# Reshaping an antibody interface against a RelE/ParE family toxin

Target, a type II toxin-antitoxin system RelE/ParE family toxin from Bacillota: MQKYRIVITDLAEADLRDIANYIANELLEPTTARKMITRIAEATFQLEQMPFRNGLVRDERLAANGIRHILVDSYIVFYVISEKEETVTIIRILYGKRQWSSLL

Starting antibody Fv: VH: QVELVQSGAEVKKPGESLKISCKGSGYTFTKHNIGWVRQAPGKGLEWMGIINPKNSLTRYSPSFQGQVTISADKSISTAYLQWSSLKASDTAMYYCARRETSFPRHHFDYWGQGTLVTVSS VL: DIALTQPASVSGSPGQSITISCTGTSSNIGGNGNVSWYQQHPGKAPKLMIYEVDDRPSGVSNRFSGSKSGNTASLTISGLQAEDEADYYCSSIDIIQGGTVFGGGTKLTVL

A model of the two together, with the target as the first chain:
Amino acid sequence: MQKYRIVITDLAEADLRDIANYIANELLEPTTARKMITRIAEATFQLEQMPFRNGLVRDERLAANGIRHILVDSYIVFYVISEKEETVTIIRILYGKRQWSSLL
Amino acid sequence: QVELVQSGAEVKKPGESLKISCKGSGYTFTKHNIGWVRQAPGKGLEWMGIINPKNSLTRYSPSFQGQVTISADKSISTAYLQWSSLKASDTAMYYCARRETSFPRHHFDYWGQGTLVTVSS
Amino acid sequence: DIALTQPASVSGSPGQSITISCTGTSSNIGGNGNVSWYQQHPGKAPKLMIYEVDDRPSGVSNRFSGSKSGNTASLTISGLQAEDEADYYCSSIDIIQGGTVFGGGTKLTVL
């Protein structure tokens, strides 16, 4: 089975830090923050194998650009695949109730 | 039935201490943060701070950091707002409010009836 | 202190629709974007009307609806009724200052 290399963009890494800080410091749930980051990381790591099995986003513009997603609780991990480079690039990690289409 | 019941109105002089209370019932008290909101006469709502009764962590608005103490006693399902030395400018209505439990939400779904604090010489 | 911007007052006649705006910045409404709206009648505690931009709590009339575009959230009240006359506050979280921020409030008058 082909394994893909996982690359996280600077913007997606900042998204992850923002999620952790919000849960820990604004919601006063530091244990929940650590658990959520671990769950997002685990879901992202699974994209090493079979990254095409997750669907394209419903937005037609973003789908035409090959943007795919996975859901982790209330958060959405957005990524693209380069088959030639055997690479999955994580582009954003955003709260699902946001107007995230304008951020991609 | 979720309810937040606050202690009664207070008439105080500058320099006096005060501790007002907010008792929650009809829900699991430790599952919800309790926020405090000030409303000066004829003015809008101002967020003062919030406490997680489960772990006792607090966060204060910059304007109220060091001005008040927020605490809770989870054994009696009660949150507190406390001043060590009241000022005339502390005259206001004070509300407690429960934060929705569905992480990562932050809105206040139930509010206490308010405690009017009057500080005058 | 960061505050969200609302008009001081709006008015409408019974049966009309009105919209109350709430403008913030990219660190609150424009960013993570969750917005709530509270109704306050004179002498009463605030009541939650809208959360997460456009969701209604159980028991809140579908005459109340919310939306957001960029840094501005909107509360729309259709089919105005006399009991809708109240003060309305928007609220969000600000990630730079930290904590909850409120708008200055809008007095709705039903003529």

The site on the target has two main parts. A helix-loop-helix stretch from Tyr22 to Met36 offers hydrophobic side chains, exposed backbone and acidic Glu26, mostly to the heavy chain. Tyr95 and the basic loop residues Lys97 and Arg98 mostly face the light chain, with Ser74 and Tyr75 nearby.

Antibody residues are labelled heavy-chain or light-chain and numbered sequentially along each chain. Each design is built on, and compared with, the best so far, called the current lead. All structures and effects on binding come from computation, with none measured.

## Heavy-chain N52I

Q: What happens when isoleucine replaces heavy-chain Asn52 in CDR-H2?

A: Predicted affinity is far lower, and the starting design remains the current lead. The asparagine rests against target Leu28 and hydrogen-bonds to its backbone. An isoleucine side chain cannot make that bond, which may explain the loss, though the new complex is too uncertain to inspect.

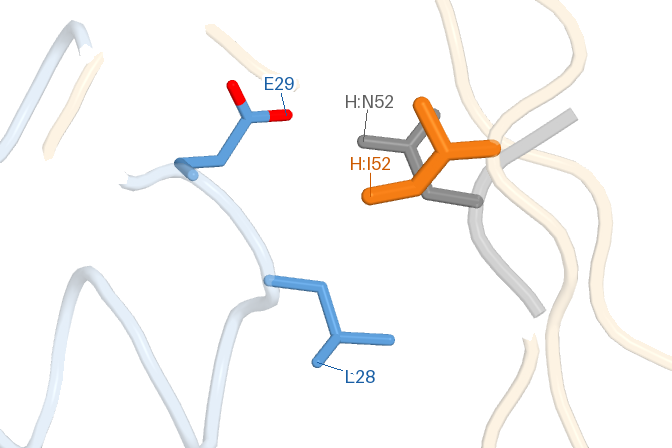
Heavy-chain N52I, with the old side chain in gray, the new one in orange, and target Leu28 and Glu29 in blue. Throughout, dashed lines are the polar contacts of just the one model drawn; the discussion ignores those that don't recur across predictions.

## Heavy-chain T58M + light-chain E52Q

Q: How does methionine in CDR-H2 fare alongside glutamine in CDR-L2?

A: The design ranks worse and is dropped. Heavy-chain Thr58 only grazes target Leu28, while light-chain Glu52 hydrogen-bonds to target Tyr95 and lies against Lys97. Removing a negative charge beside that lysine could be costly, but the swaps are not separated and neither new residue is placed reliably.

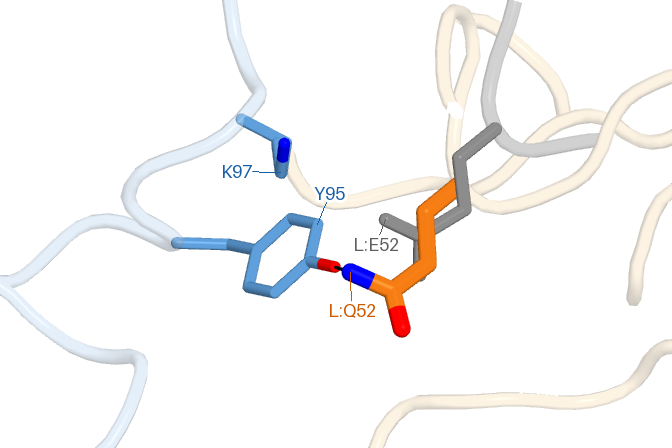
Light-chain E52Q with target Tyr95 and Lys97.

## Heavy-chain R59D

Q: What does reversing the charge of heavy-chain Arg59 in CDR-H2 do?

A: It brings a large predicted loss, so arginine stays. Arg59 packs against target Glu26 and forms a salt bridge with it. Aspartate is shorter and would probably repel that acid, although no dependable structure is available to show it.

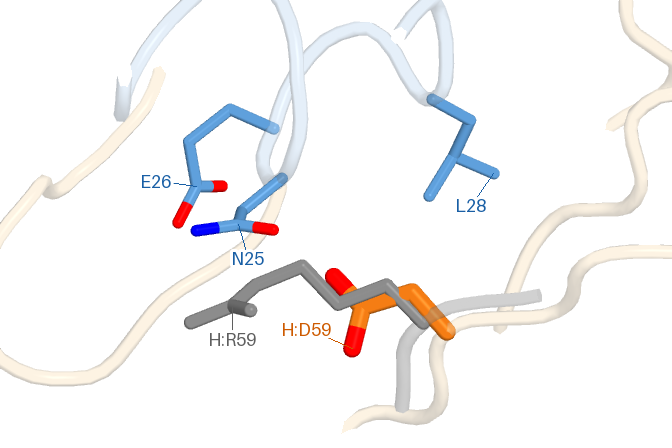
Heavy-chain R59D with target Asn25, Glu26 and Leu28.

## Heavy-chain F103L + light-chain N34F

Q: Suppose CDR-H3 gives up an aromatic ring and CDR-L1 acquires one. What follows?

A: This design is predicted to bind more tightly and becomes the current lead. Heavy-chain Phe103 contacts target Ile23, Leu27, Thr32, Met36 and Tyr75; the smaller leucine keeps Ile23 and Thr32. Light-chain Asn34 has no lasting partner, whereas phenylalanine meets target Tyr95.

Elsewhere, light-chain Asn32 settles against target Arg98, and heavy-chain Arg59 loses its packing against target Glu26. The new aromatic contact may help, but the credit belongs to the pair of swaps.

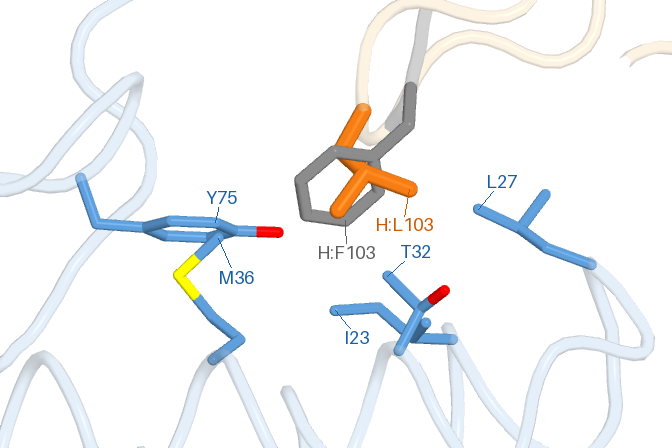
Heavy-chain F103L with target Ile23, Leu27, Thr32, Met36 and Tyr75.

## Heavy-chain N33L

Q: How does leucine compare with heavy-chain Asn33 in CDR-H1?

A: Predicted affinity is lower, and the swap is discarded. A hydrogen bond to the backbone of target Leu27 gives way to packing against that residue, and heavy-chain Arg59 loses its salt bridge to target Glu26. Hydrophobic contact seems a poor substitute for these polar links.

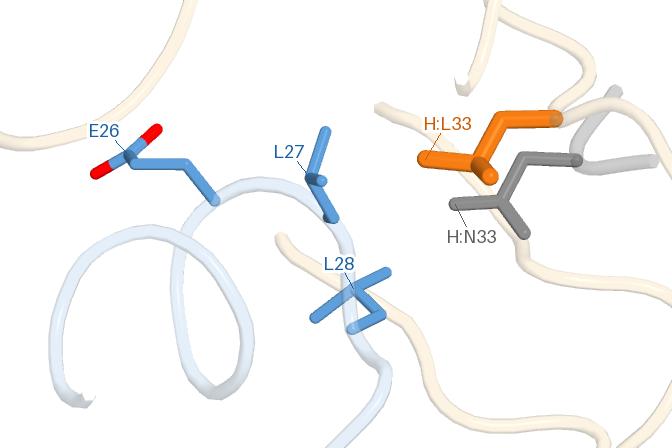
Heavy-chain N33L with target Glu26, Leu27 and Leu28.

## Light-chain E52D

Q: What if light-chain Glu52 is shortened but keeps its charge?

A: The ranking is essentially unchanged, so the current lead stands. Aspartate retains the hydrogen bond to target Tyr95 and the salt bridge to Lys97, adding a backbone hydrogen bond to Lys97 and a bridge to Arg98. Heavy-chain Arg105 picks up target Tyr22, Leu27 and Glu29, while heavy-chain Pro104 lets go of Tyr22. Either acid appears to suit this basic patch, and extra contacts need not bring a gain.

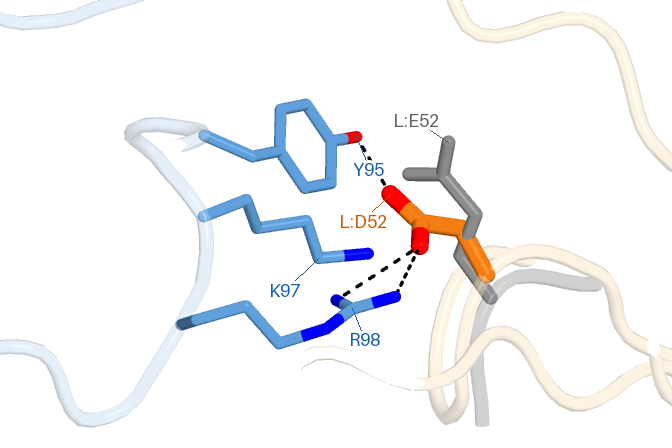
Light-chain E52D with target Tyr95, Lys97 and Arg98.

## Light-chain N32D + F34D

Q: What comes of placing two aspartates in CDR-L1?

A: Predicted affinity stays about level, and neither is kept. Light-chain Asp32 adds a salt bridge to the existing contact with target Arg98, but light-chain Asp34 gives up the packing against target Tyr95. Heavy-chain Arg59 also gains a hydrogen bond to the backbone of target Asn25. These effects may cancel.

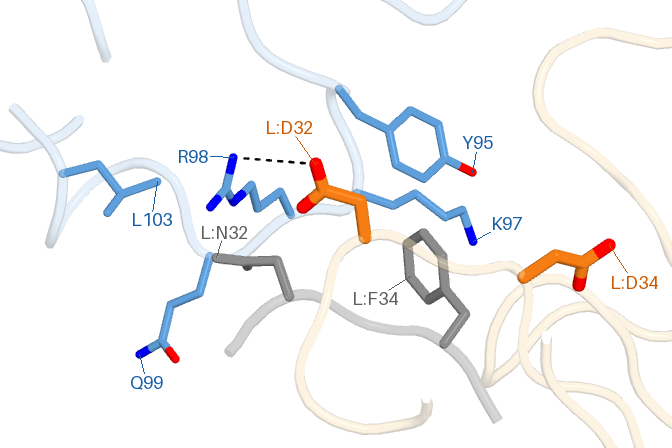
Light-chain N32D + F34D with target residues including Tyr95, Lys97, Arg98 and Gln99.

## Light-chain I93V

Q: Does trimming light-chain Ile93 in CDR-L3 to valine matter?

A: Yes, it gives a predicted gain and is carried forward. Isoleucine presses against target Tyr22 and Glu26, which valine only brushes. Light-chain Phe34 now reaches Tyr22, although light-chain Asn32 and Glu52 lose their packing against target Arg98 and Tyr95, respectively. The smaller residue may leave room for the phenylalanine ring to settle.

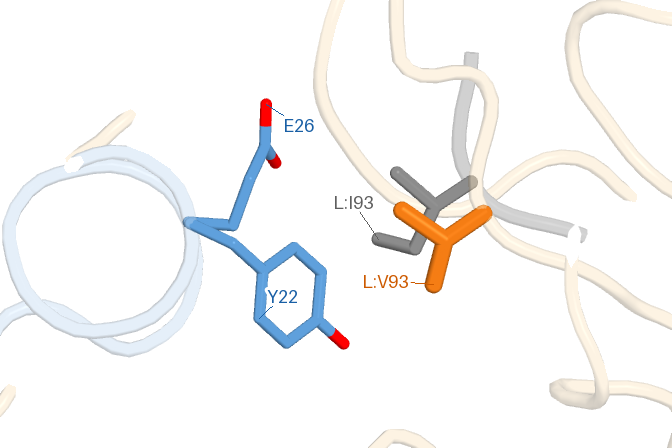
Light-chain I93V with target Tyr22 and Glu26.

## Heavy-chain L103P + light-chain F34D + light-chain V93I

Q: How do proline in CDR-H3, aspartate in CDR-L1 and a return to isoleucine in CDR-L3 combine?

A: The design ranks far worse and is set aside. Heavy-chain Pro103 still touches target Ile23 and Thr32 but lacks the backbone hydrogen bond to Ser74 that leucine makes in the current lead, perhaps because proline has no backbone NH.

Light-chain Asp34 trades packing against target Tyr22 and Tyr95 for a hydrogen bond to Tyr95, while light-chain Glu52 loses its own bond there. Light-chain Ile93 regains its old contacts, undoing a favorable swap. No single change can be assigned the blame.

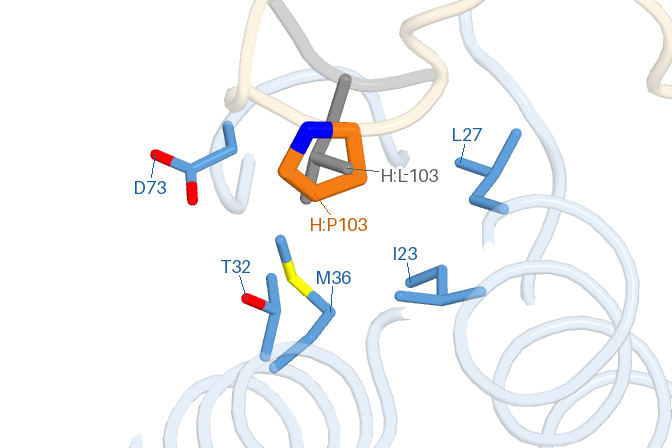
Heavy-chain L103P with target Ile23, Leu27, Thr32, Met36 and Asp73.

## Light-chain G33E

Q: What happens when light-chain Gly33 in CDR-L1 becomes glutamate?

A: By the model, this design is more likely to bind, and it takes over as the current lead. Glycine scarcely reaches target Tyr95 and Lys97, whereas glutamate lies along Lys97 and Arg98. Its reach and negative charge plausibly suit that loop, though it makes no salt bridge.

Other contacts appear too: heavy-chain Arg99 bonds to the backbone of target Glu26, heavy-chain His106 meets target Tyr22, and light-chain Glu52 again packs against target Tyr95.

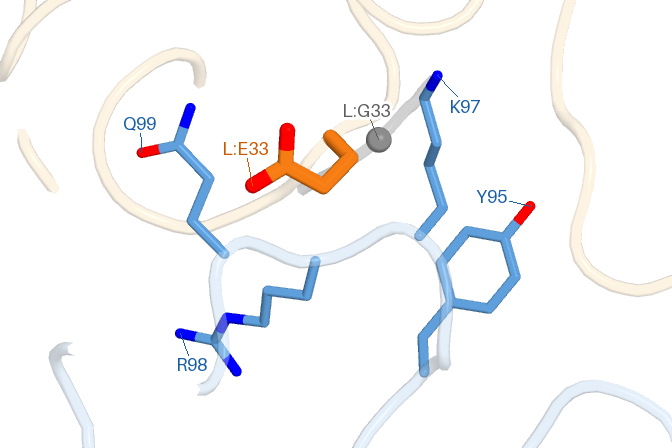
Light-chain G33E with target Tyr95, Lys97, Arg98 and Gln99.

## Heavy-chain N55L + L57V

Q: Where does the design land with leucine and valine at these CDR-H2 positions?

A: It is predicted to bind much more weakly, and both swaps are dropped. Heavy-chain Asn55 hydrogen-bonds to the backbone of target Leu28; its replacement leans on Pro30 instead. Heavy-chain Val57 keeps Leu28 but loses Pro30, and heavy-chain His106 leaves target Tyr22. The missing backbone bond is a plausible cause, though the shorter valine may contribute.

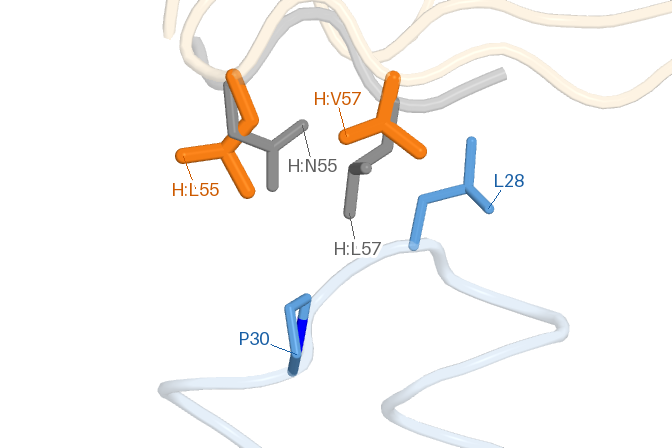
Heavy-chain N55L + L57V with target Leu28 and Pro30.

## Light-chain I95N + Q97R + T100K

Q: What is the effect of making CDR-L3 more polar and more positive?

A: Predicted affinity is higher, and all three swaps enter the current lead. None of the old residues holds a steady target contact, and of the new ones only light-chain Lys100 even grazes target Glu26. Meanwhile, heavy-chain His106 gains packing and a hydrogen bond with Glu26, and heavy-chain Arg99 bonds to the backbone of target Leu27. The effect may be indirect, since the swapped residues' own contacts do not explain it.

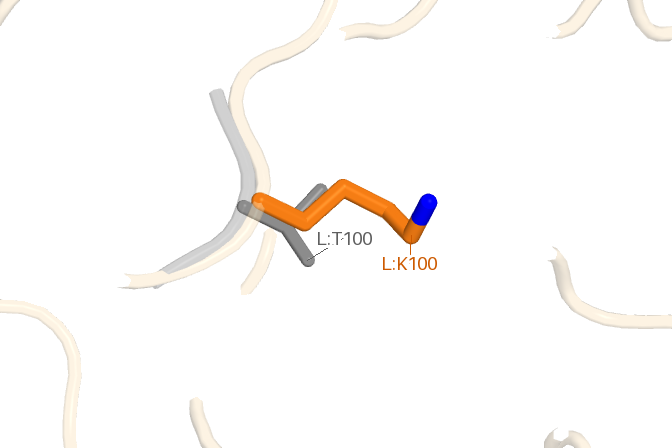
Light-chain T100K, with no target residue near enough to be drawn.

## Heavy-chain P104F

Q: How does phenylalanine do in place of heavy-chain Pro104 in CDR-H3?

A: The predicted loss is large, so proline stays. Proline nestles against target Tyr22, Tyr75 and Tyr95. Phenylalanine keeps the backbone hydrogen bond to Tyr22 but packs against Ser74 and Tyr95.

Heavy-chain Leu103 loses target Ile23 and Ser74, and heavy-chain Arg99 loses its bond to target Leu27. New links from heavy-chain Asn52 and Lys54 to target Glu29 do not appear to compensate. Proline's rigid ring probably holds the loop in a shape that serves its neighbors.

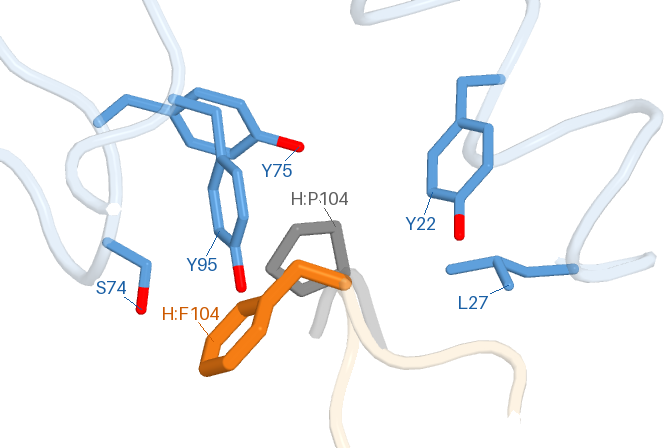
Heavy-chain P104F with target Tyr22, Leu27, Ser74, Tyr75 and Tyr95.

## Light-chain G98H

Q: What does histidine do at light-chain Gly98 in CDR-L3?

A: The design ranks about the same, and glycine is retained. Histidine turns a glancing contact with target Glu26 into packing and a hydrogen bond. However, heavy-chain His106 loses those same interactions, along with target Tyr22, and meets Leu27 instead. One histidine seems simply to stand in for the other.

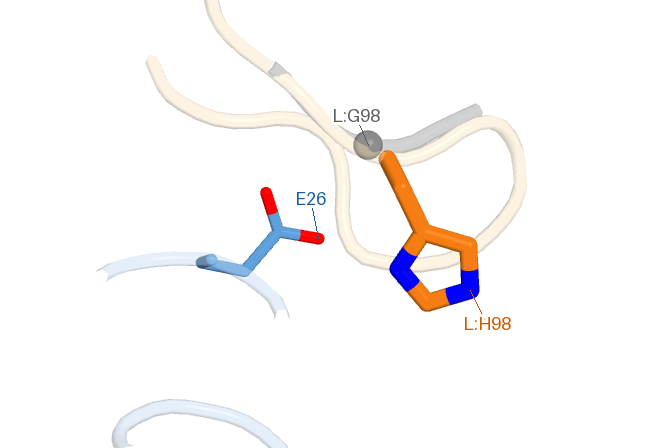
Light-chain G98H with target Glu26.

## Heavy-chain P104V + light-chain E33K + light-chain D55Y

Q: What results from valine in CDR-H3, lysine in CDR-L1 and tyrosine in CDR-L2?

A: The model finds this design far less likely to bind, and it is not kept. Heavy-chain Val104 loses proline's packing against target Tyr22, and the bonds from heavy-chain Arg99 to target Leu27 and heavy-chain Leu103 to target Ser74 again disappear.

Light-chain Lys33 loses contact with target Lys97 and Arg98, and light-chain Tyr55 forfeits the salt bridge to Lys97. An altered loop shape and poorer charge matching may both contribute.

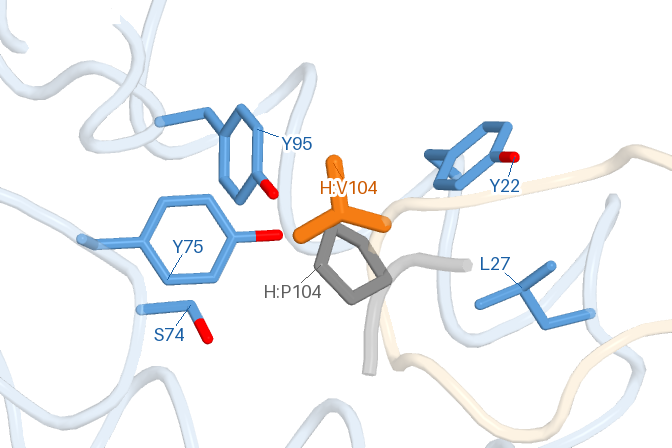
Heavy-chain P104V with target Tyr22, Leu27, Ser74, Tyr75 and Tyr95.

## The resulting design

The best design carries heavy-chain F103L and light-chain G33E + N34F + I93V + I95N + Q97R + T100K. It ranks far better than the start, and its interface is predicted with confidence.

Final sequence: VH: QVELVQSGAEVKKPGESLKISCKGSGYTFTKHNIGWVRQAPGKGLEWMGIINPKNSLTRYSPSFQGQVTISADKSISTAYLQWSSLKASDTAMYYCARRETSLPRHHFDYWGQGTLVTVSS VL: DIALTQPASVSGSPGQSITISCTGTSSNIGGNEFVSWYQQHPGKAPKLMIYEVDDRPSGVSNRFSGSKSGNTASLTISGLQAEDEADYYCSSVDNIRGGKVFGGGTKLTVL

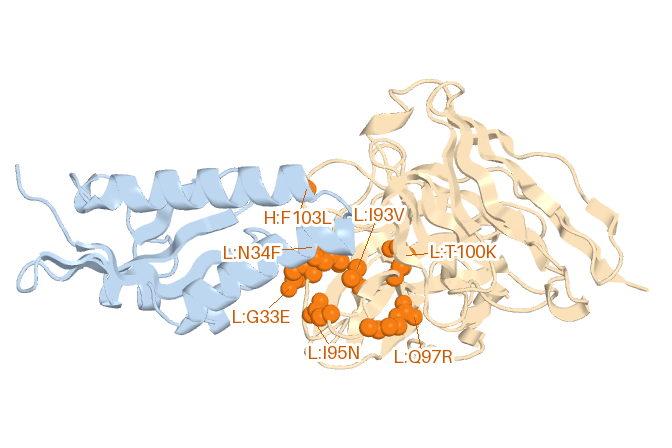
The final complex, with the target in pale blue, the antibody in pale orange and side chains changed from the start as orange spheres.

## What this target wants from a binder

Along the backbone of target Glu26 to Leu28, the predictions favor hydrogen-bonding side chains: heavy-chain Asn33, Asn52, Asn55 and Arg99. Heavy-chain Arg59 and His106 suit the acidic Glu26, while heavy-chain Leu57 covers target Leu28 and Pro30.

Around target Tyr22, Ile23, Tyr75 and Tyr95, they favor fit over bulk: rigid heavy-chain Pro104, small light-chain Val93, and heavy-chain Leu103 together with aromatic light-chain Phe34. Near target Lys97 and Arg98, they favor acids, namely light-chain Glu33, Asp54, Asp55 and either Glu52 or Asp52. A more polar, positive CDR-L3 is also favored, though only tested as a set.

The predictions argue against making those heavy-chain asparagines hydrophobic, putting an acid at heavy-chain position 59, or replacing heavy-chain Pro104. With less certainty, because the evidence comes from combined swaps, they also discourage removing negative charge opposite the target's basic loop.